Student: The target is a YCII-related domain-containing protein from Bacillales: MVVKASKDSEAGTMPREQMDLMFAAMKRYNEELKKAGVLVSVGGLHPSSNGIRITYPVPGEPPTITEGPFAEVNELIAGYWFIDVKSREEAIEWAMRAPDPHGLGEGQIELRQVFE

The starting minibinder is: SPLTLRFIILIFANGDISLYAVPDRNQKDRFVLTYRDKDGKHHTVTAVVDDDDEFVIVSEEIR

The predicted pose of the binder on its target:
């Protein structure tokens, strides 16, 4: 029995060096937030394949359930930072410093003010 | 204190890749990377930082 070359088993996987660069950028950013005293919390969500949506298609009637995965490209939340800052301008400056969460120049983050 | 404003910075997924940090019960930062390989399988890789400041993968799931 001939063992197939490992080249096929490596196809399409992310190189460890690329992962480490992305981890390091995220770690550095989080350390900067903590050092400045602005980081409240971080968090992340499991993939939408584990999610449900509850919709209310008919007024006054019970809602309906839709199971994931959901197809909205670039609109599903994966993670977040929660920060306390002195001004909206400071919040924007911190958001602009965040690393690209996709590592490939097509990432997206959104800054929103939270009610107190 | 009313001297601070609260903001959330939302990280959006796409179908291919995302990276974010999550808290750990052991008070260590934990980093979660998801990506889709060329075969369309989704990988979820979780890493922590060891005492030597090196990243250590502590789990990898493929779906």
């Amino acid at each position: 029995m001939v063992v197939k070359a490992s080249k096929d088993s490596e196809a399409g996987t992310m190189p460890r060096e690329q992962m480490d660069l992305m981890f390091a950028a995220m770690k550095r950013y989080n350390e900067e937030l903590k050092k400045a005293g602005v980081l409240v919390s971080v968090g992340g969500l499991h993939p939408s394949s584990n999610g449900i949506r509850i919709t209310y298609p008919v007024p006054g009637e019970p809602p309906t359930i839709t199971e994931g995965p959901f197809a909205e490209v670039n609109e599903l939340i994966a993670g977040y930072w929660f920060i306390d800052v002195k001004s909206r301008e400071e919040a924007i400056e911190w958001a602009m410093r965040a690393p690209d969460p996709h590592g490939l120049g097509e990432g997206q983050i959104e800054l929103r003010q939270v009610f107190e | 204190s009313p001297l601070t404003l609260r903001f959330i910075i939302l990280i959006f997924a796409n179908g291919d890749i995302s990276l974010y940090a999550v808290p750990d019960r052991n008070q260590k930062d934990r980093f979660v990377l998801t990506y889709r390989d060329k075969d369309g399988k989704h990988h979820t890789v979780t890493a922590v930082v060891d005492d030597d400041d090196e990243f250590v993968i502590v789990s990898e799931e493929i779906r």

Tutor: All structures and binding changes here are computed predictions, with nothing measured.

Student: What does N14->T do? The binder's loop residue N14 rests against target H102.

Tutor: Predicted affinity is about the same. Threonine touches target N74 and hydrogen-bonds to the E106 backbone, while binder F12 loses its bond to H102, perhaps an even trade. The starting design remains the reference.

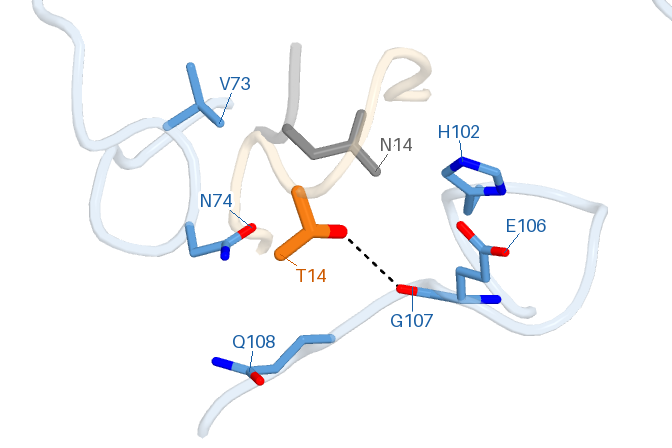
N14->T near target N74, H102 and E106, with the old side chain gray, the new one orange and target residues blue. In every panel, a dashed line is a polar contact in that particular model; a bond that most other predictions lack is treated as absent in the text.

Student: And I9->L + L10->K + L33->W? In binder strand 1, I9 contacts target W81, A95 and I109, and L10 contacts I77. From strand 3, L33 meets target M14, M19, M22 and F23.

Tutor: Predicted affinity is far lower, and the mutant cannot be placed reliably. Altered shape, added charge or extra bulk could each disturb these hydrophobic contacts.

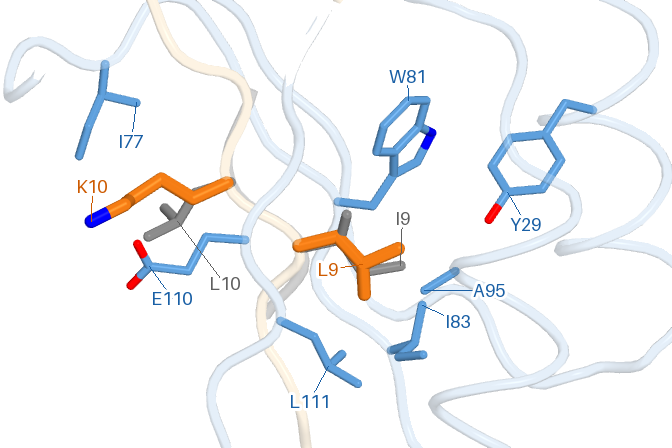
I9->L and L10->K with target I77, W81 and A95.

Student: What about F31->L? That strand 3 ring lies against the target helix at F23, M26 and K27.

Tutor: It is predicted to be harmless, with no gain. Leucine still reaches target F23 and M26, suggesting that a smaller hydrophobic group suffices.

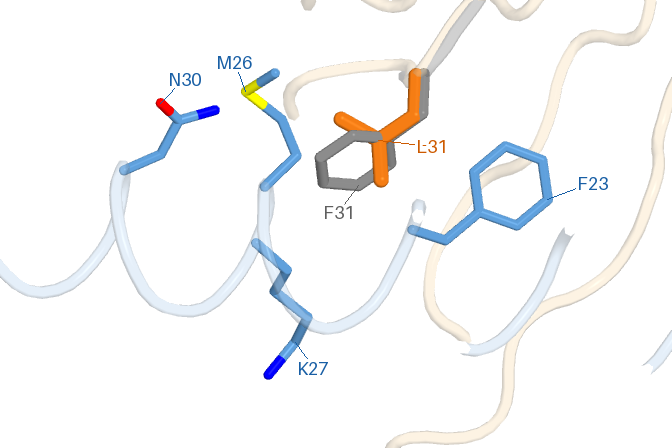
F31->L beside target F23, M26 and K27.

Student: How about L5->P + I9->A + K38->Y? Binder L5 pairs with the backbone of target V85, I9 sits against W81, and loop residue K38 touches G12.

Tutor: Together they are predicted to be very harmful, leaving no trustworthy pose. Proline lacks the amide hydrogen used in strand pairing, and alanine fills less space than isoleucine. Either might matter, and the tyrosine isn't cleared.

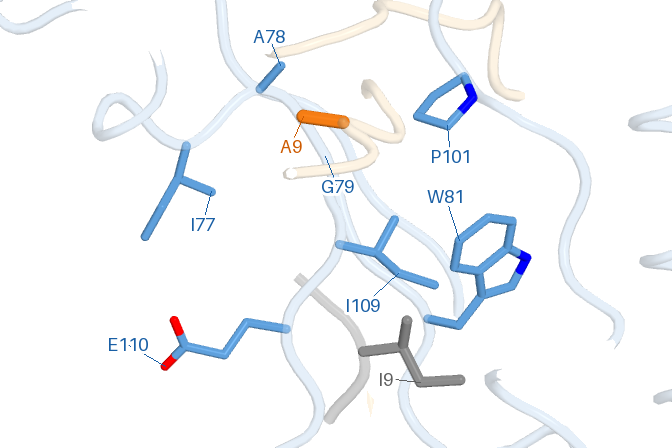
I9->A, overlaid on the reference pose, near target W81 and I109.

Student: And I17->V, in strand 2? The isoleucine touches target M14, M22 and H102.

Tutor: Predicted affinity hardly moves. Valine loses target M22 but keeps the others, including a backbone hydrogen bond to H102, so the extra carbon seems dispensable.

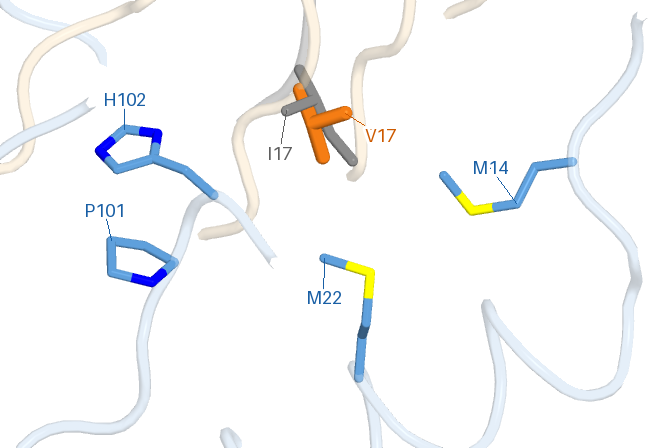
I17->V among target M14, M22 and H102.

Student: What of F31->Y + L33->K + K38->E? Binder F31 and L33 cover the target's patch around F23, and K38 touches its G12.

Tutor: Predicted affinity is much lower. Tyrosine keeps the ring's contacts, and glutamate only grazes the target. Lysine hydrogen-bonds to the backbone of target P101 and H102 but loses M14 and M19. Its charge in a greasy patch is a plausible cause, though not isolated.

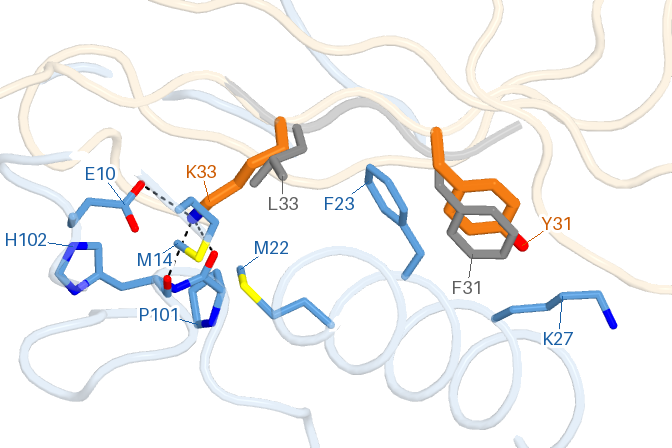
L33->K and F31->Y with target M22, F23, K27, P101 and H102.

Student: And T4->R + A13->E + Y20->F? In binder loops, T4 touches target D84 and V85, and A13 pairs with L76. Strand 2's Y20 lies over target G44, A78 and G79, hydrogen-bonding to the L45 backbone.

Tutor: Predicted affinity is higher, and this becomes the reference. Arginine forms a salt bridge with target D84, glutamate hydrogen-bonds to S48, and phenylalanine keeps the packing without the hydroxyl's bond. Binder A21 also gains backbone pairing with target G43. The new polar contacts may help, but no single change can be credited.

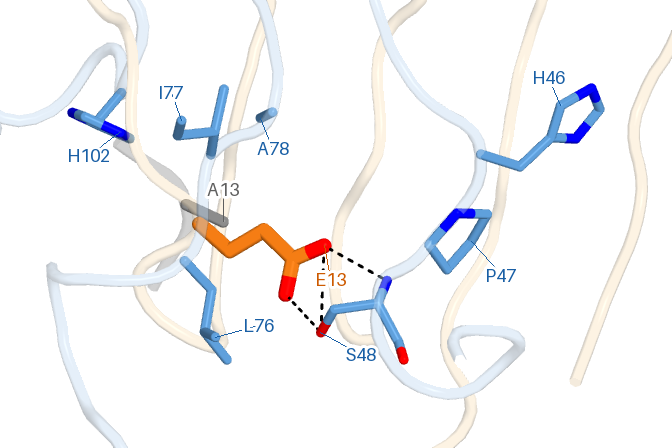
A13->E near target S48, L76 and A78.

Student: What does F7->L do? This strand 1 ring nestles among target I83, V85, R88, A91 and L111 through Q113.

Tutor: It is predicted to be severely harmful, and the binder's placement becomes uncertain. Leucine is hydrophobic too, so the pocket probably needs the ring's size and flat shape.

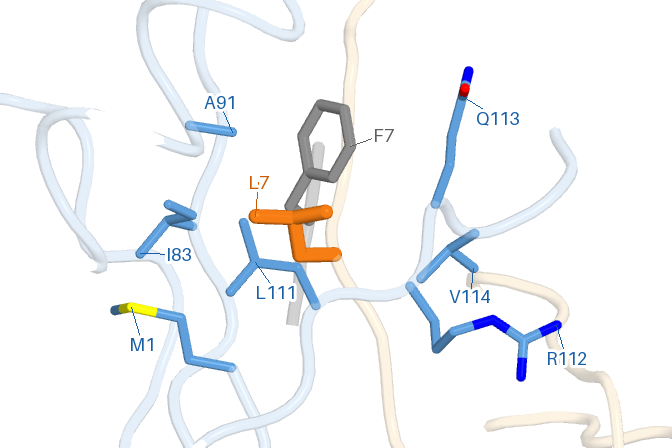
F7->L with target I83, A91 and L111.

Student: And V22->T? In the reference, this strand 2 valine only brushes target V42, G43 and G44.

Tutor: The change is predicted to be helpful and is carried into the reference. Threonine settles against target G43. Its similar shape and greater polarity may suit a spot beside backbone, but the contacts show no new hydrogen bond to explain the gain.

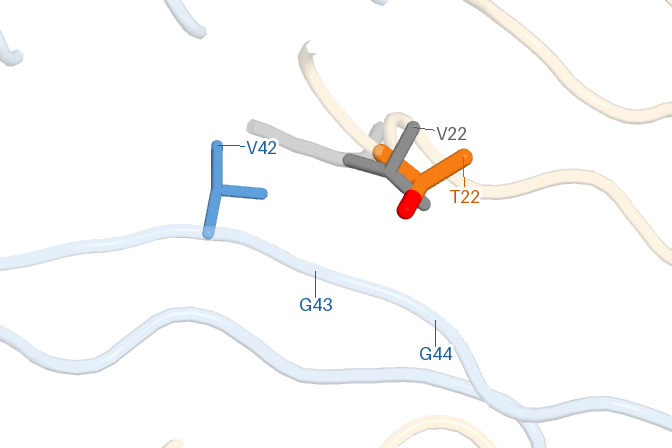
V22->T beside target V42, G43 and G44.

Student: How does V49->D fare? The valine, in strand 4, leans on target K27.

Tutor: Predicted affinity is lower, despite a new salt bridge with that lysine. Aspartate favors strands less than valine does, and binder D53 already pairs with target K27 in the reference, so another acid may add little.

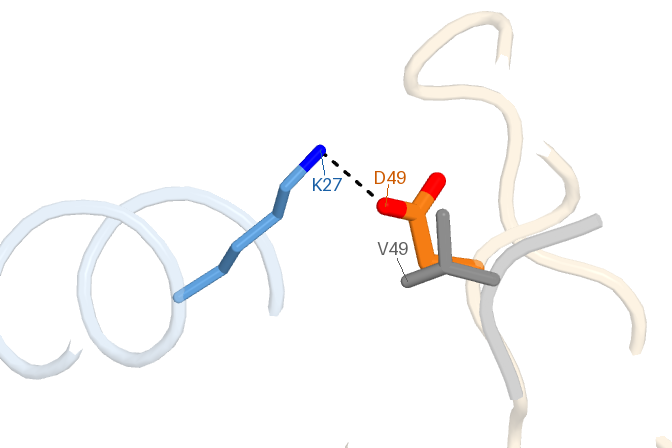
V49->D next to target K27.

Student: What about L19->F? From strand 2, the leucine contacts target M22, F23, M26 and P101.

Tutor: This mutant is level with the reference in predicted affinity. The ring touches the same residues, though a backbone bond to target P101 is lost. There appears to be room for bulk, without reward.

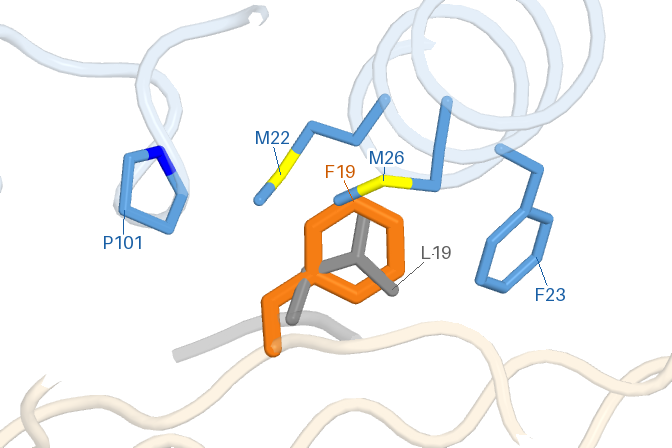
L19->F among target M22, F23, M26 and P101.

Student: And A21->S? That strand 2 alanine pairs with target G43 through its backbone.

Tutor: It is predicted to be neutral. Serine loses the pairing and hydrogen-bonds to target N30, which may compensate.

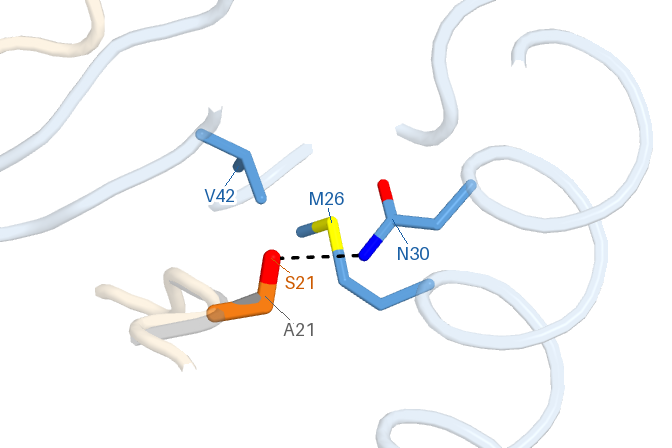
A21->S near target M26, N30 and V42.

Student: What of L3->I + L19->V + A47->L? Binder loop residue L3 skims target K86, L19 sits against M22, F23 and M26, and strand 4's A47 touches F23.

Tutor: Predicted affinity falls steeply, with no dependable pose. Valine may underfill the space by the target helix, or leucine may crowd its F23; the effects can't be separated.

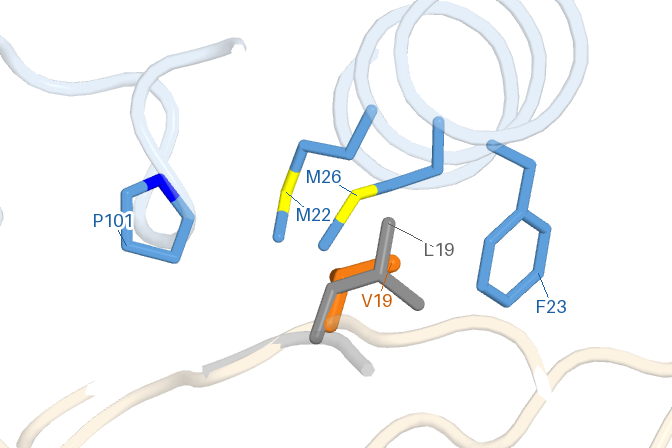
L19->V with target M22, F23, M26 and P101.

Student: And I9->F + A21->V + Y35->R? Binder I9 contacts target W81, A95, I109 and L111, and A21 pairs with G43. Strand 3's Y35 covers target T13, M14 and M19.

Tutor: The combination is predicted to be harmful. Phenylalanine and valine both gain neighbors, but binder F7 loses target L111, perhaps through crowding. Arginine bonds to the target's G12 backbone and abandons both methionines, another possible cost.

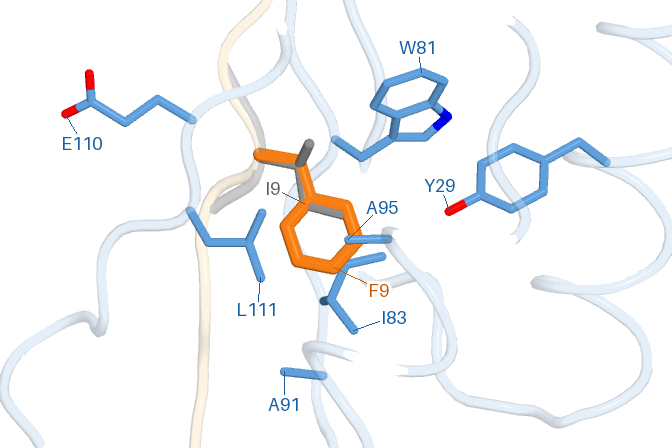
I9->F among target W81, I83, A95 and L111.

Student: How about I17->H + D29->Y + H43->N? Binder I17 touches target M14, M22, H102 and L104. Loop residue D29 bridges to target K34 near the like-charged E31, and strand 4's H43 grazes T13.

Tutor: Predicted affinity is lower. Histidine loses both target methionines, tyrosine trades the salt bridge for packing on N30, K34 and V42, and asparagine remains marginal. Either loss could be responsible.

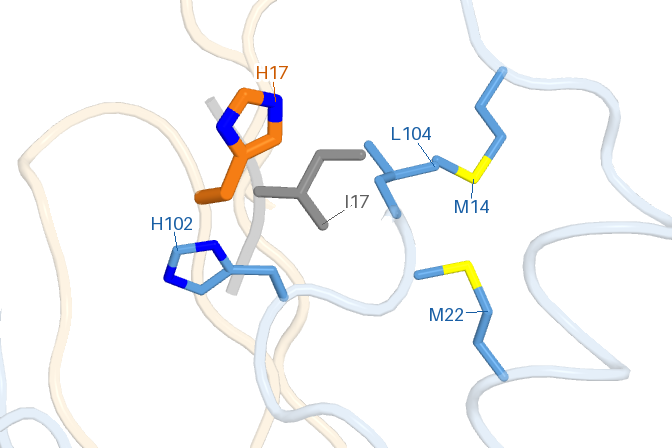
I17->H near target M14, M22, H102 and L104.

Student: And S18->A? This strand 2 serine makes only glancing contact with target P101 and H102.

Tutor: That is predicted to be harmful. Alanine scarcely touches the target either, and binder I17 slips off target M14. The hydroxyl might support the local fold, but the contacts give no clear reason.

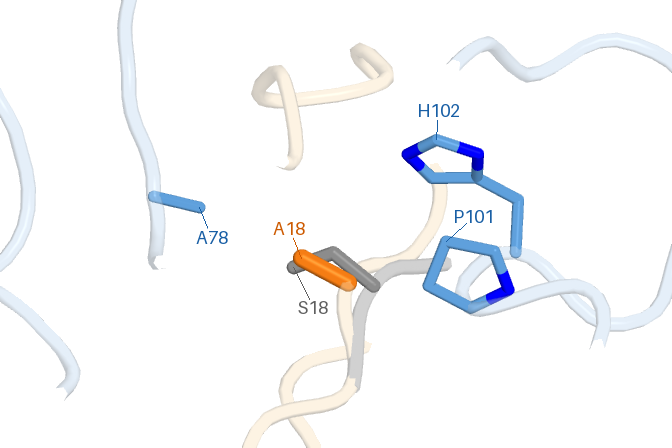
S18->A beside target A78, P101 and H102.

Student: What about L19->F + A21->P + F31->M? Binder L19 and F31 both meet target F23 and M26, while A21 pairs with G43.

Tutor: Predicted affinity is far lower. Phenylalanine and methionine keep the helix contacts, while proline loses the pairing and meets target M26 and W81. L19->F alone is tolerated, and serine at 21 loses that pairing without cost, so proline distorting the strand is a reasonable but unproven explanation.

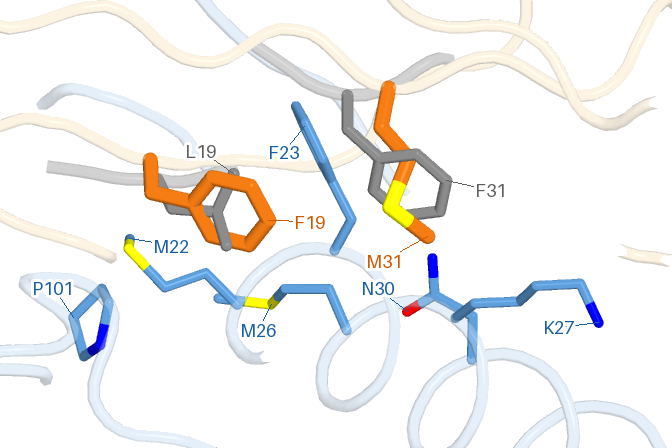
L19->F and F31->M with target M22, F23, M26 and K27.

Student: And N14->T in the present reference, where the asparagine still touches target H102?

Tutor: Predicted affinity is again essentially unchanged. Threonine simply keeps that contact, suggesting either small polar residue will do.

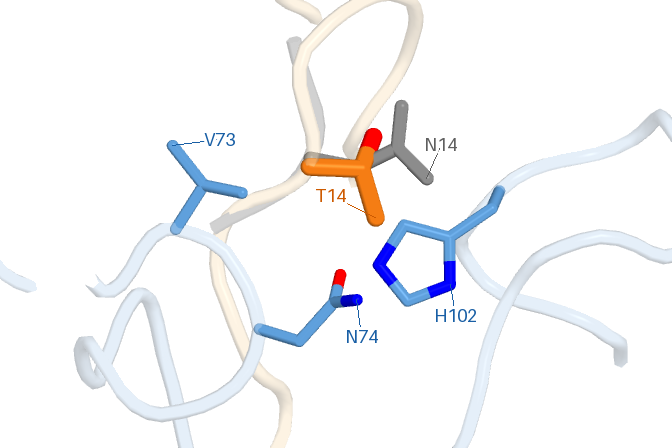
N14->T near target N74 and H102.

Student: Which design is best overall?

Tutor: The one carrying T4->R + A13->E + Y20->F + V22->T. Its predicted affinity is far higher than the starting design's, and its interface is confidently modelled: SPLRLRFIILIFENGDISLFATPDRNQKDRFVLTYRDKDGKHHTVTAVVDDDDEFVIVSEEIR

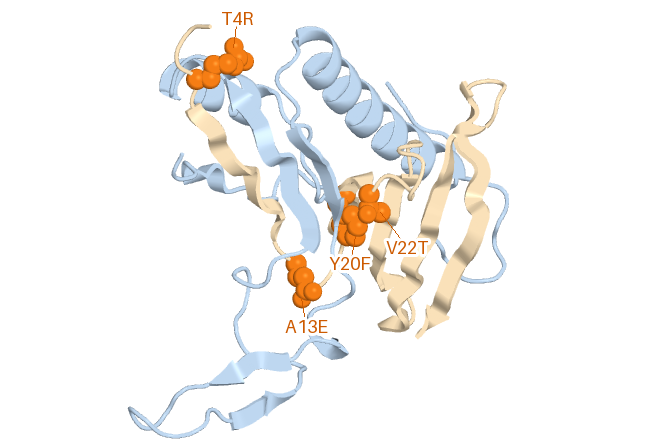
The final complex, with the target pale blue, the binder pale orange and side chains that differ from the start as orange spheres.

Student: So what does this target want from a binder?

Tutor: The predictions favor a strand, binder residues 5 to 11, that pairs with target backbone on both sides: A78 to V85 and E110 to V114. It needs the ring of F7, the clearest single requirement, and probably isoleucine at 9, although that position only changes alongside others.

They also favor hydrophobic cover for target M14, M19, M22, F23 and M26, supplied by binder I17, L19, F31, L33 and Y35. Valine at 17, phenylalanine at 19 and leucine at 31 are each tolerated. Around this core, they prefer binder S18, T22 and V49, and, as a group, R4 facing target D84, E13 facing target S48, and F20.

Avoid shrinking binder F7 and, more tentatively, putting proline in the pairing strands or charge in the hydrophobic patch. Extra contacts, even a salt bridge, do not guarantee higher predicted affinity.